# Fitting a nanobody to ribosomal protein uS8

How can one binder satisfy acidic, basic and greasy side chains lying close together? This site on bacterial small ribosomal subunit protein uS8 mixes all three across helix, strands and loops, and burying any charge without a partner is costly.

Target: MAVSDPIADMLTRIRNALKVRKAIVALPSSKMKMDILSILKKRGFIADFKEISKEGFKEIEIELKYESDGRTPVITETSRISKPGRRVYSKKDDIPRVMQGRGIIVMSTSKGIMSGDDAKKEGLGGEVLLKAW

Starting nanobody: QVQLQESGGGLVQAGGSLRLSCAASGTIYRIYHMGWYRQAPGKERELVASISDDGSTNYADSVKGRFTISRDNAKNTVYLQMNSLKPEDTAVYYCAVRGTEDPDDFPLKSYWGQGTQVTVSS

Predicted starting complex, target first:
């Protein structure tokens, strides 16, 4: 049975909003999404994000980021790697690099969600959730 | 337009059970959250239970252990199984859905049912 993939949905909503140059995109909140977005913000792929409550539902508003021309998205590409129906793992020494280090890998490790670079520093492998560049 | 069809309300004795259902139809593109709210006379509307598209649930403290929310994504339907009902559960129960009608609509929208009366006699 295939379960809905909330992380893929998040990436798709971000990509679609960027195509039409929206400033904000909203989606359901989860701890995993908040952790992923923290990494994307730290690496400069999004401007900001916050959790809000709408009628008791917890949602995330993501502030999207564009180059100085105001039109070109900072994010060039995102890819969902590990999926509910097909998980992908990597050892600490096998973590792939994206765009010669200009991109990122986001991983789920025993110590939580972190970038591939941080996982390597911590000596951790884990599930490869997504890449972005 | 999105339409919510609620059913299952009624009169029940304390200790009894009811099962509410709510089906979403119309021009809905994607549903993220579904939930049940209630409003007793003279009180503010309160969240009873909610369920997200990933299956995560949330319950008001007053109903934990007695009520169970579930959803059938194929039918865009949410259910509330209410067991061990108390007179304090008497209220109009509203179905609510958060989602979008359009893949290019990036703010989520709220859709509300018209409500169904639940009355629990002592």
């Amino acid at each position: 049975m295939a379960v809905s993939d909330p992380i893929a949905d998040m990436l798709t909503r971000i990509r679609n909003a960027l195509k039409v140059r929206k400033a904000i995109v909203a989606l359901p909140s989860s701890k995993m999404k908040m952790d992923i977005l923290s990494i994307l913000k730290k690496r400069g792929f999004i401007a900001d994000f916050k959790e809000i409550s709408k009628e008791g539902f917890k949602e995330i508003e993501i502030e999207l980021k564009y180059e100085s021309d105001g039109r070109t998205p900072v994010i060039t590409e995102t890819s969902r790697i590990s999926k509910p129906g097909r998980r992908v793992y990597s050892k600490k020494d096998d973590i792939p690099r994206v765009m010669q280090g200009r991109g990122i890998i986001v991983m789920s490790t025993s110590k939580g969600i972190m970038s591939g670079d941080d996982a390597k520093k911590e000596g951790l492998g884990g599930e490869v959730l997504l890449k972005a560049w | 337009q999105v339409q919510l069809q609620e059913s299952g309300g009624g009169l029940v004795q304390a200790g009894g059970s009811l099962r509410l259902s709510c089906a979403a139809s119309g021009t809905i593109y994607r549903i993220y959250h579904m939930g049940w709210y209630r409003q007793a006379p003279g009180k503010e509307r309160e969240l009873v239970a909610s369920i997200s598209d990933d299956g995560s649930t949330n319950y008001a403290d007053s109903v934990k252990g007695r009520f169970t929310i579930s959803r059938d994504n194929a039918k865009n339907t949410v259910y509330l199984q209410m067991n061990s009902l108390k007179p304090e559960d008497t209220a109009v129960y509203y179905c609510a859905v958060r989602g979008t009608e359009d893949p290019d609509d990036f703010p989520l929208k709220s859709y509300w049912g018209q409500g169904t009366q639940v009355t629990v006699s002592s």

All structures and changes in binding here are computed, not measured. Numbering runs sequentially along each chain, not by an antibody scheme. Every replacement is in the binder, and each mutant is compared with the template, the best design so far.

## Phe106→Trp

Q: Phe106→Trp: keep or toss, binding-wise?

A: Toss; predicted binding worsens greatly. In CDR3, Phe106 nestles among target Asn16, Ala17, Val20, Lys22 and Val25, its backbone hydrogen-bonding to target Arg13 and Ala26. The mutant finds no reliable pose, perhaps because tryptophan is too bulky.

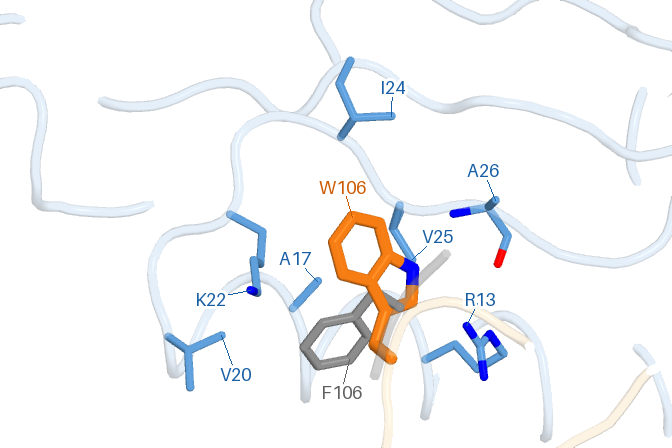
Phe106→Trp near target Ala17, Val20 and Val25, with the old side chain gray, the new orange and target residues blue. These views use one predicted model apiece and draw its polar contacts as dashes; only those that persist from model to model count as bonds in the text.

## Gly35→Tyr + Arg98→His + Leu108→Gly

Q: Could you tell me whether Gly35→Tyr + Arg98→His + Leu108→Gly improves affinity?

A: No, predicted affinity drops sharply. Gly35 in CDR1 grazes target Phe57. In CDR3, Arg98 salt-bridges target Glu55 and Glu59, while Leu108 covers target Leu27 and Glu59. Lost charge, lost greasy surface or crowding could each explain why no dependable pose remains.

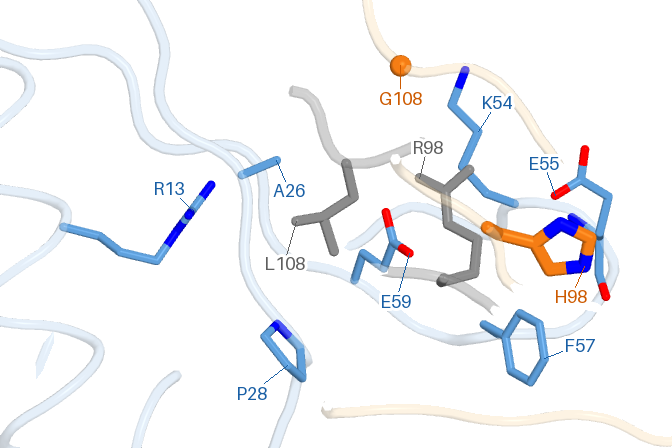
Arg98→His + Leu108→Gly, laid onto the template's pose, near target Glu55, Phe57 and Glu59.

## Tyr32→Phe + His33→Trp + Asp105→Lys

Q: Does the Tyr32→Phe + His33→Trp + Asp105→Lys mutant bind more tightly than the template?

A: No, far less tightly in the model, with no settled pose. In CDR1, Tyr32 hydrogen-bonds to target Asp9, which phenylalanine cannot, and His33 rests against target Pro28 and Phe57. Lys105 puts positive charge where CDR3 skims target Arg13. Any could be responsible.

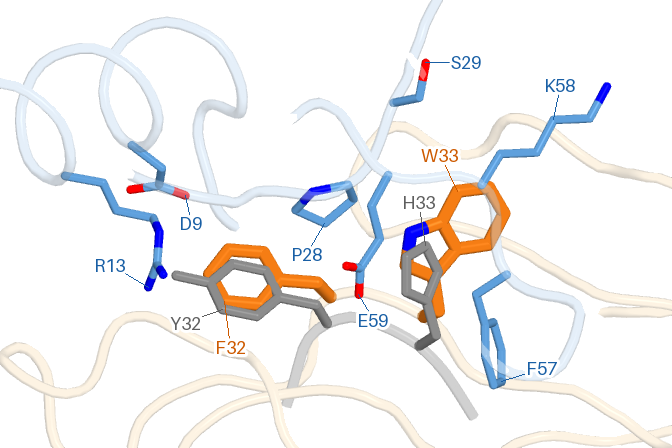
Tyr32→Phe + His33→Trp near target Asp9, Pro28 and Phe57.

## Asp53→Leu + Asp102→Ser + Asp104→Phe

Q: Is Asp53→Leu + Asp102→Ser + Asp104→Phe likely to hurt the interaction?

A: No, it is predicted to help, and becomes the template. Position 53 in CDR2 goes from brushing target Pro28 to contacting target Val3. In CDR3, position 102 stays unengaged, while Phe104 gains contacts with target Asn16 and Val20. Binder Arg98 still touches target Glu55 but loses that salt bridge. Added nonpolar contact may help, though no replacement is isolated.

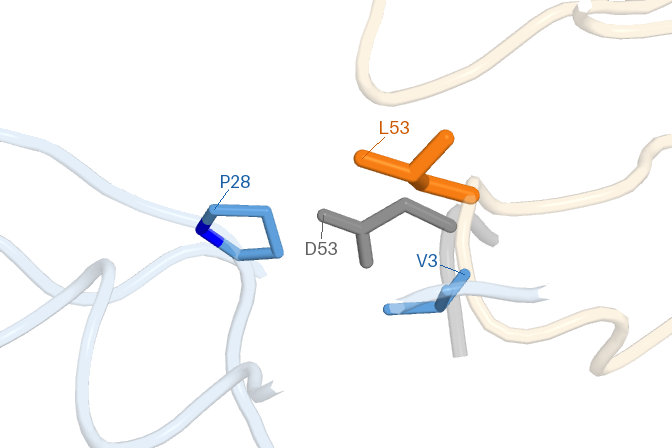
Asp53→Leu near target Val3 and Pro28.

## Arg30→Tyr + Leu53→Val + Leu108→Tyr

Q: Can I order Arg30→Tyr + Leu53→Val + Leu108→Tyr without worrying about losing binding?

A: No, predicted binding falls steeply, and the pose becomes uncertain. CDR1 gives up Arg30's salt bridge to target Asp9, valine shortens the reach toward target Val3, and tyrosine may crowd Leu108's place against target Ala26, Leu27 and Glu59. Their effects cannot be separated.

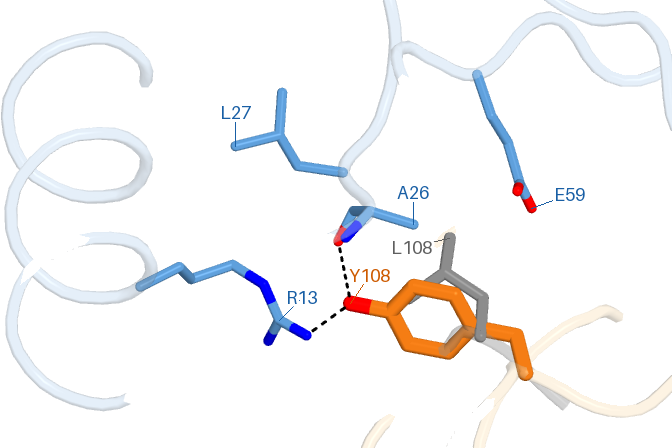
Leu108→Tyr near target Ala26, Leu27 and Glu59.

## Leu53→Asp

Q: Can Leu53→Asp be regarded as beneficial for engaging the target?

A: Yes, it is predicted to be beneficial, and is carried forward. Aspartate also contacts target Val3, now joined by binder Tyr32. Framework Asn73 reaches target Ala2, while binder Arg98 leaves target Glu55. The earlier gain therefore probably came from Ser102, Phe104 or both.

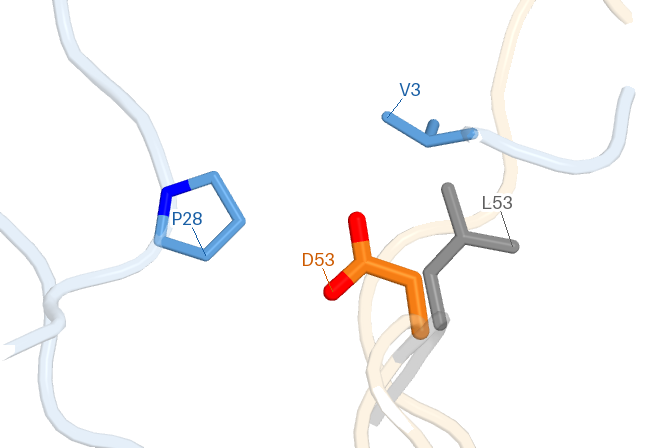
Leu53→Asp near target Val3 and Pro28.

## Arg30→Lys + Arg98→Asn + Phe106→Met

Q: Arg30→Lys + Arg98→Asn + Phe106→Met: keep or toss?

A: Either; predicted binding is about the same, so the template stays. Lys30 preserves the salt bridge to target Asp9. Asn98 holds target Glu59 by a hydrogen bond instead of a salt bridge, keeping target Phe57 but not Lys54. Met106 retains both backbone bonds but loses target Asn16 and Val20. Binder Pro103's new backbone bond to target Asn16 may compensate.

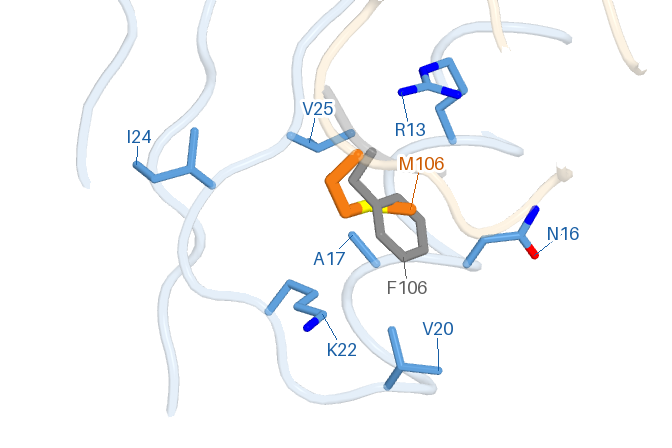
Phe106→Met near target Ala17, Lys22 and Val25.

## Tyr32→Gln

Q: I'd be obliged to know whether Tyr32→Gln improves affinity.

A: No, computed affinity drops heavily, with no trustworthy pose. Tyrosine lies against target Val3, Asp9 and Pro28 while hydrogen-bonding to that aspartate. Glutamine can donate a hydrogen bond too, so the ring's shape and reach probably matter.

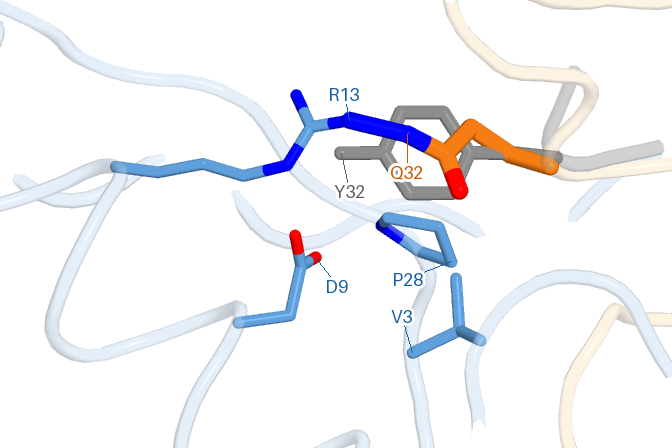
Tyr32→Gln near target Val3, Asp9 and Pro28.

## Ile31→Met + Tyr32→Phe + Arg98→Asn

Q: Does Ile31→Met + Tyr32→Phe + Arg98→Asn tighten binding?

A: No, modelled binding is much weaker and the placement unresolved. Ile31 in CDR1 only grazes target Met1, and Asn98 was tolerated in another combination. Suspicion falls on losing Tyr32's hydroxyl bond to target Asp9, although that change is not isolated.

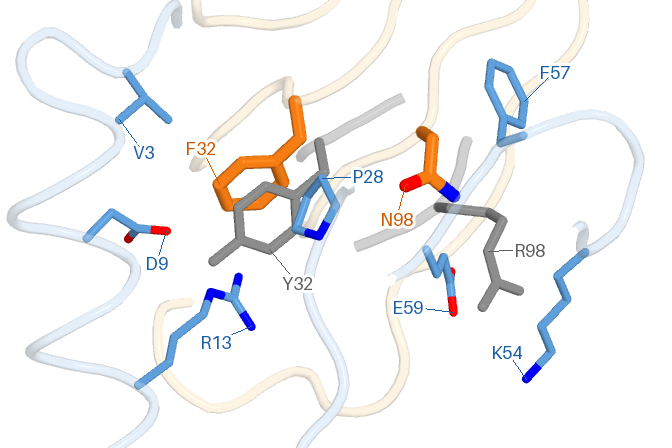
Tyr32→Phe + Arg98→Asn near target Asp9, Phe57 and Glu59.

## Pro107→Glu

Q: Could you let me know whether Pro107→Glu is likely to hurt the interaction?

A: No, it is expected to help, and joins the template. This CDR3 proline skims target Ala26; glutamate lightly touches that residue and target Arg13. Charge attraction or a freer backbone might contribute, but these faint contacts do not explain the gain.

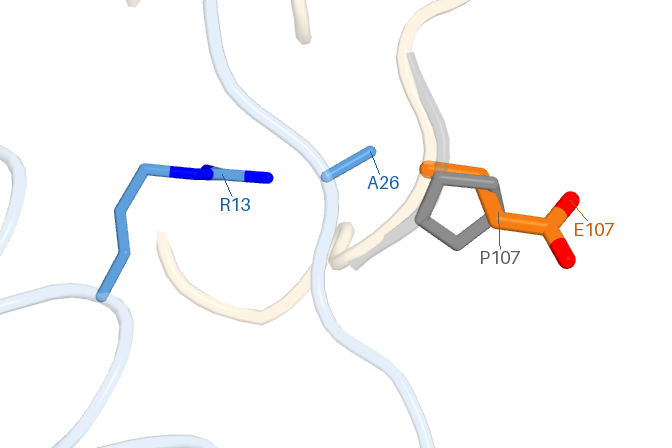
Pro107→Glu near target Arg13 and Ala26.

## Phe106→Leu

Q: Can I order Phe106→Leu without losing binding?

A: No, predicted binding drops. Leucine keeps both backbone bonds and touches target Ala17 and Lys22, but loses target Asn16, Val20 and Val25. Binder Leu108 also slips off target Leu27, while binder Arg98 regains its salt bridge to target Glu55. Leucine probably underfills the pocket.

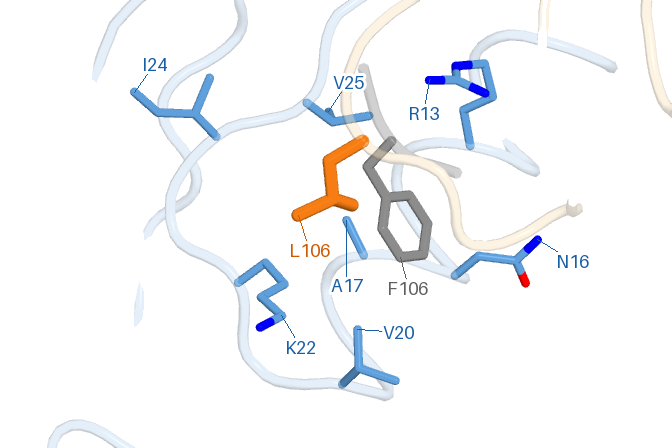
Phe106→Leu near target Ala17, Val20 and Val25.

## Leu108→Asn

Q: Can Leu108→Asn be regarded as beneficial?

A: No, it is predicted to be highly detrimental. Asparagine hydrogen-bonds to target Glu59 but abandons target Leu27. Backbone bonds from binder Tyr29 to target Met1 and binder Phe106 to target Arg13 also vanish. Despite gains elsewhere, including binder Arg98's salt bridge to target Glu55, the greasy contact seems hard to replace.

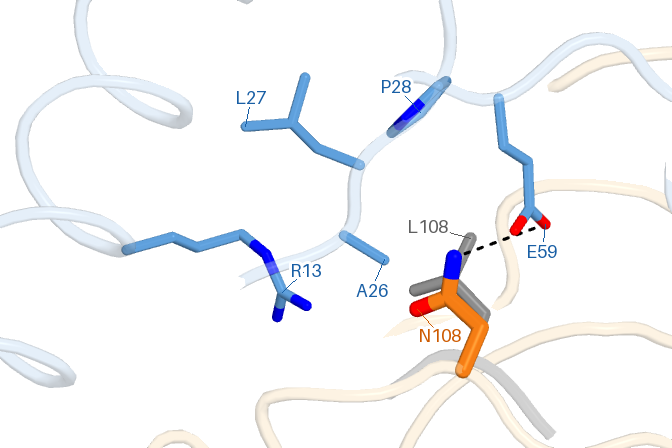
Leu108→Asn near target Leu27 and Glu59.

## Asp53→Leu

Q: Asp53→Leu on this template: keep or toss?

A: Toss; computed binding worsens. Leucine contacts target Val3, which aspartate now only brushes, but binder Tyr32 loses that contact, and binder Tyr29 and Ile31 lose their backbone bonds to target Met1. Leucine may displace the target's N-terminus from CDR1.

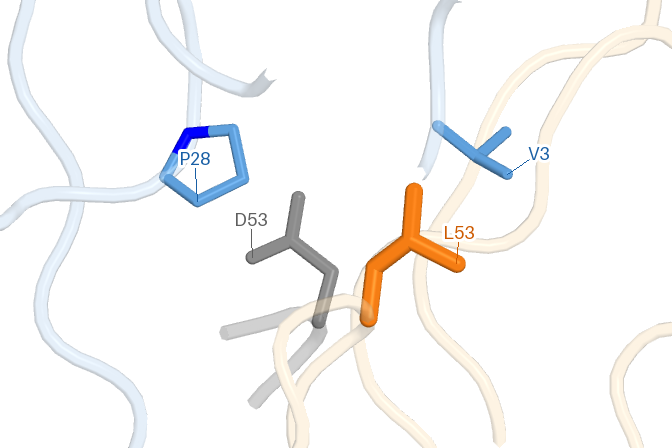
Asp53→Leu beside target Val3 and Pro28.

## Asp53→Leu + Pro103→Leu + Phe106→Ile

Q: Could you tell me whether Asp53→Leu + Pro103→Leu + Phe106→Ile improves affinity?

A: No, predicted affinity plunges, and no convincing pose emerges. Leu53 is already unfavorable alone. Replacing Pro103, which skims target Asn16, may loosen CDR3, and branched isoleucine may fit Phe106's pocket poorly.

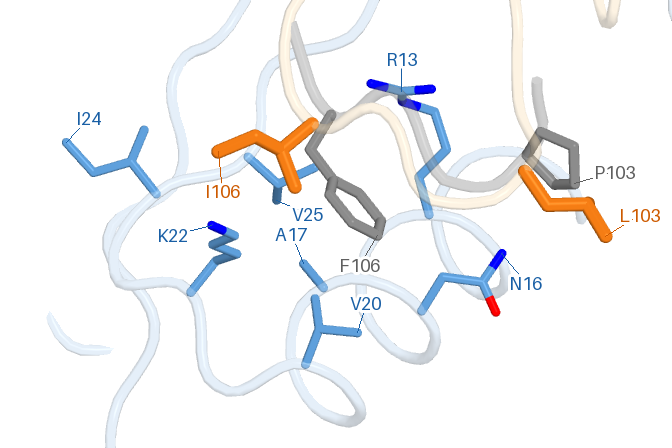
Pro103→Leu + Phe106→Ile near target Asn16, Val20 and Val25.

## Arg98→Phe

Q: Does the Arg98→Phe mutant bind more tightly than the template?

A: No, less tightly by prediction. The ring meets target Glu55 and Phe57 but forfeits target Lys54 and the salt bridge to target Glu59. Binder Arg45 gains a salt bridge to target Glu55, while binder Ser110 and Phe106 lose hydrogen bonds to target Glu55 and Arg13, respectively. Since the Asn98 combination was tolerated, a polar partner for target Glu59 may matter more than charge.

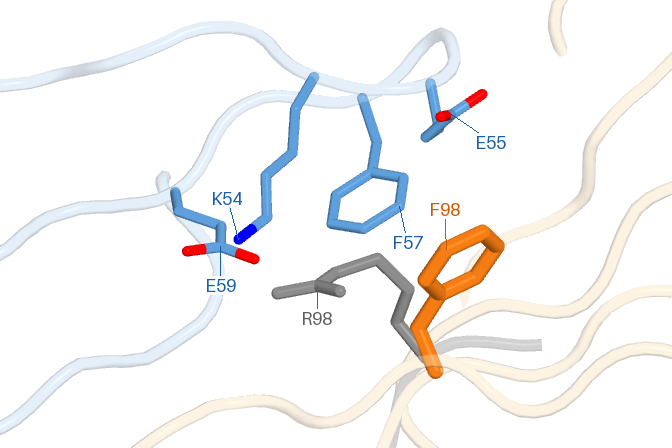
Arg98→Phe near target Glu55, Phe57 and Glu59.

## Ser50→Ala

Q: Is Ser50→Ala likely to hurt the interaction?

A: No, the predicted interaction stays about the same, and the template is retained. Both small side chains at this CDR2 position touch target Phe57, so the hydroxyl seems dispensable.

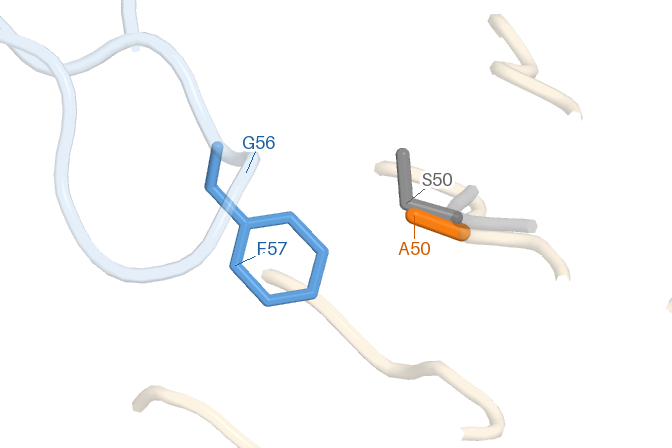
Ser50→Ala near target Gly56 and Phe57.

## What this target wants

The best design carries Asp102→Ser + Asp104→Phe + Pro107→Glu. Its predicted binding is far better than the start's, with moderate confidence in the modelled interface.

Final sequence: QVQLQESGGGLVQAGGSLRLSCAASGTIYRIYHMGWYRQAPGKERELVASISDDGSTNYADSVKGRFTISRDNAKNTVYLQMNSLKPEDTAVYYCAVRGTESPFDFELKSYWGQGTQVTVSS

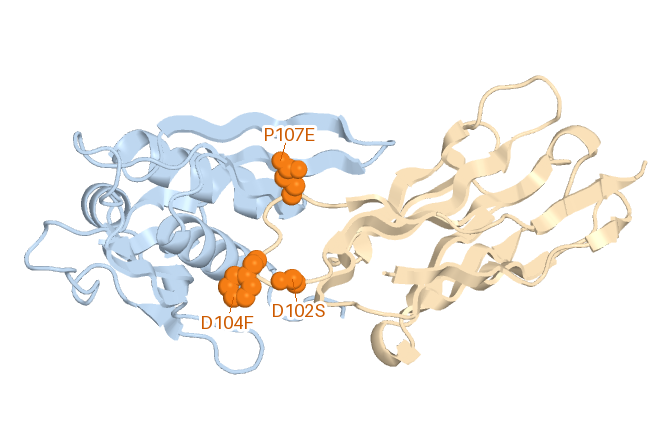
The final complex, with the target pale blue, the binder pale orange and side chains differing from the start as orange spheres.

In CDR3, the predictions favor Phe106 in the pocket around target Ala17, Val20 and Val25, nonpolar Leu108 against target Leu27, and a polar partner for target Glu59 at position 98. They also favor Glu107 and the Ser102–Phe104 pair, although none of these makes firm contact in the final model.

In CDR1, they favor Tyr32's ring and probably its hydroxyl, with a positive residue at 30, both facing target Asp9. In CDR2, Asp53 appears to leave room for the target's N-terminus, and either serine or alanine suits position 50.

The predictions argue against tryptophan or leucine at 106, asparagine at 108, glutamine at 32, phenylalanine at 98 and leucine at 53, even where the replacement gains a contact of its own.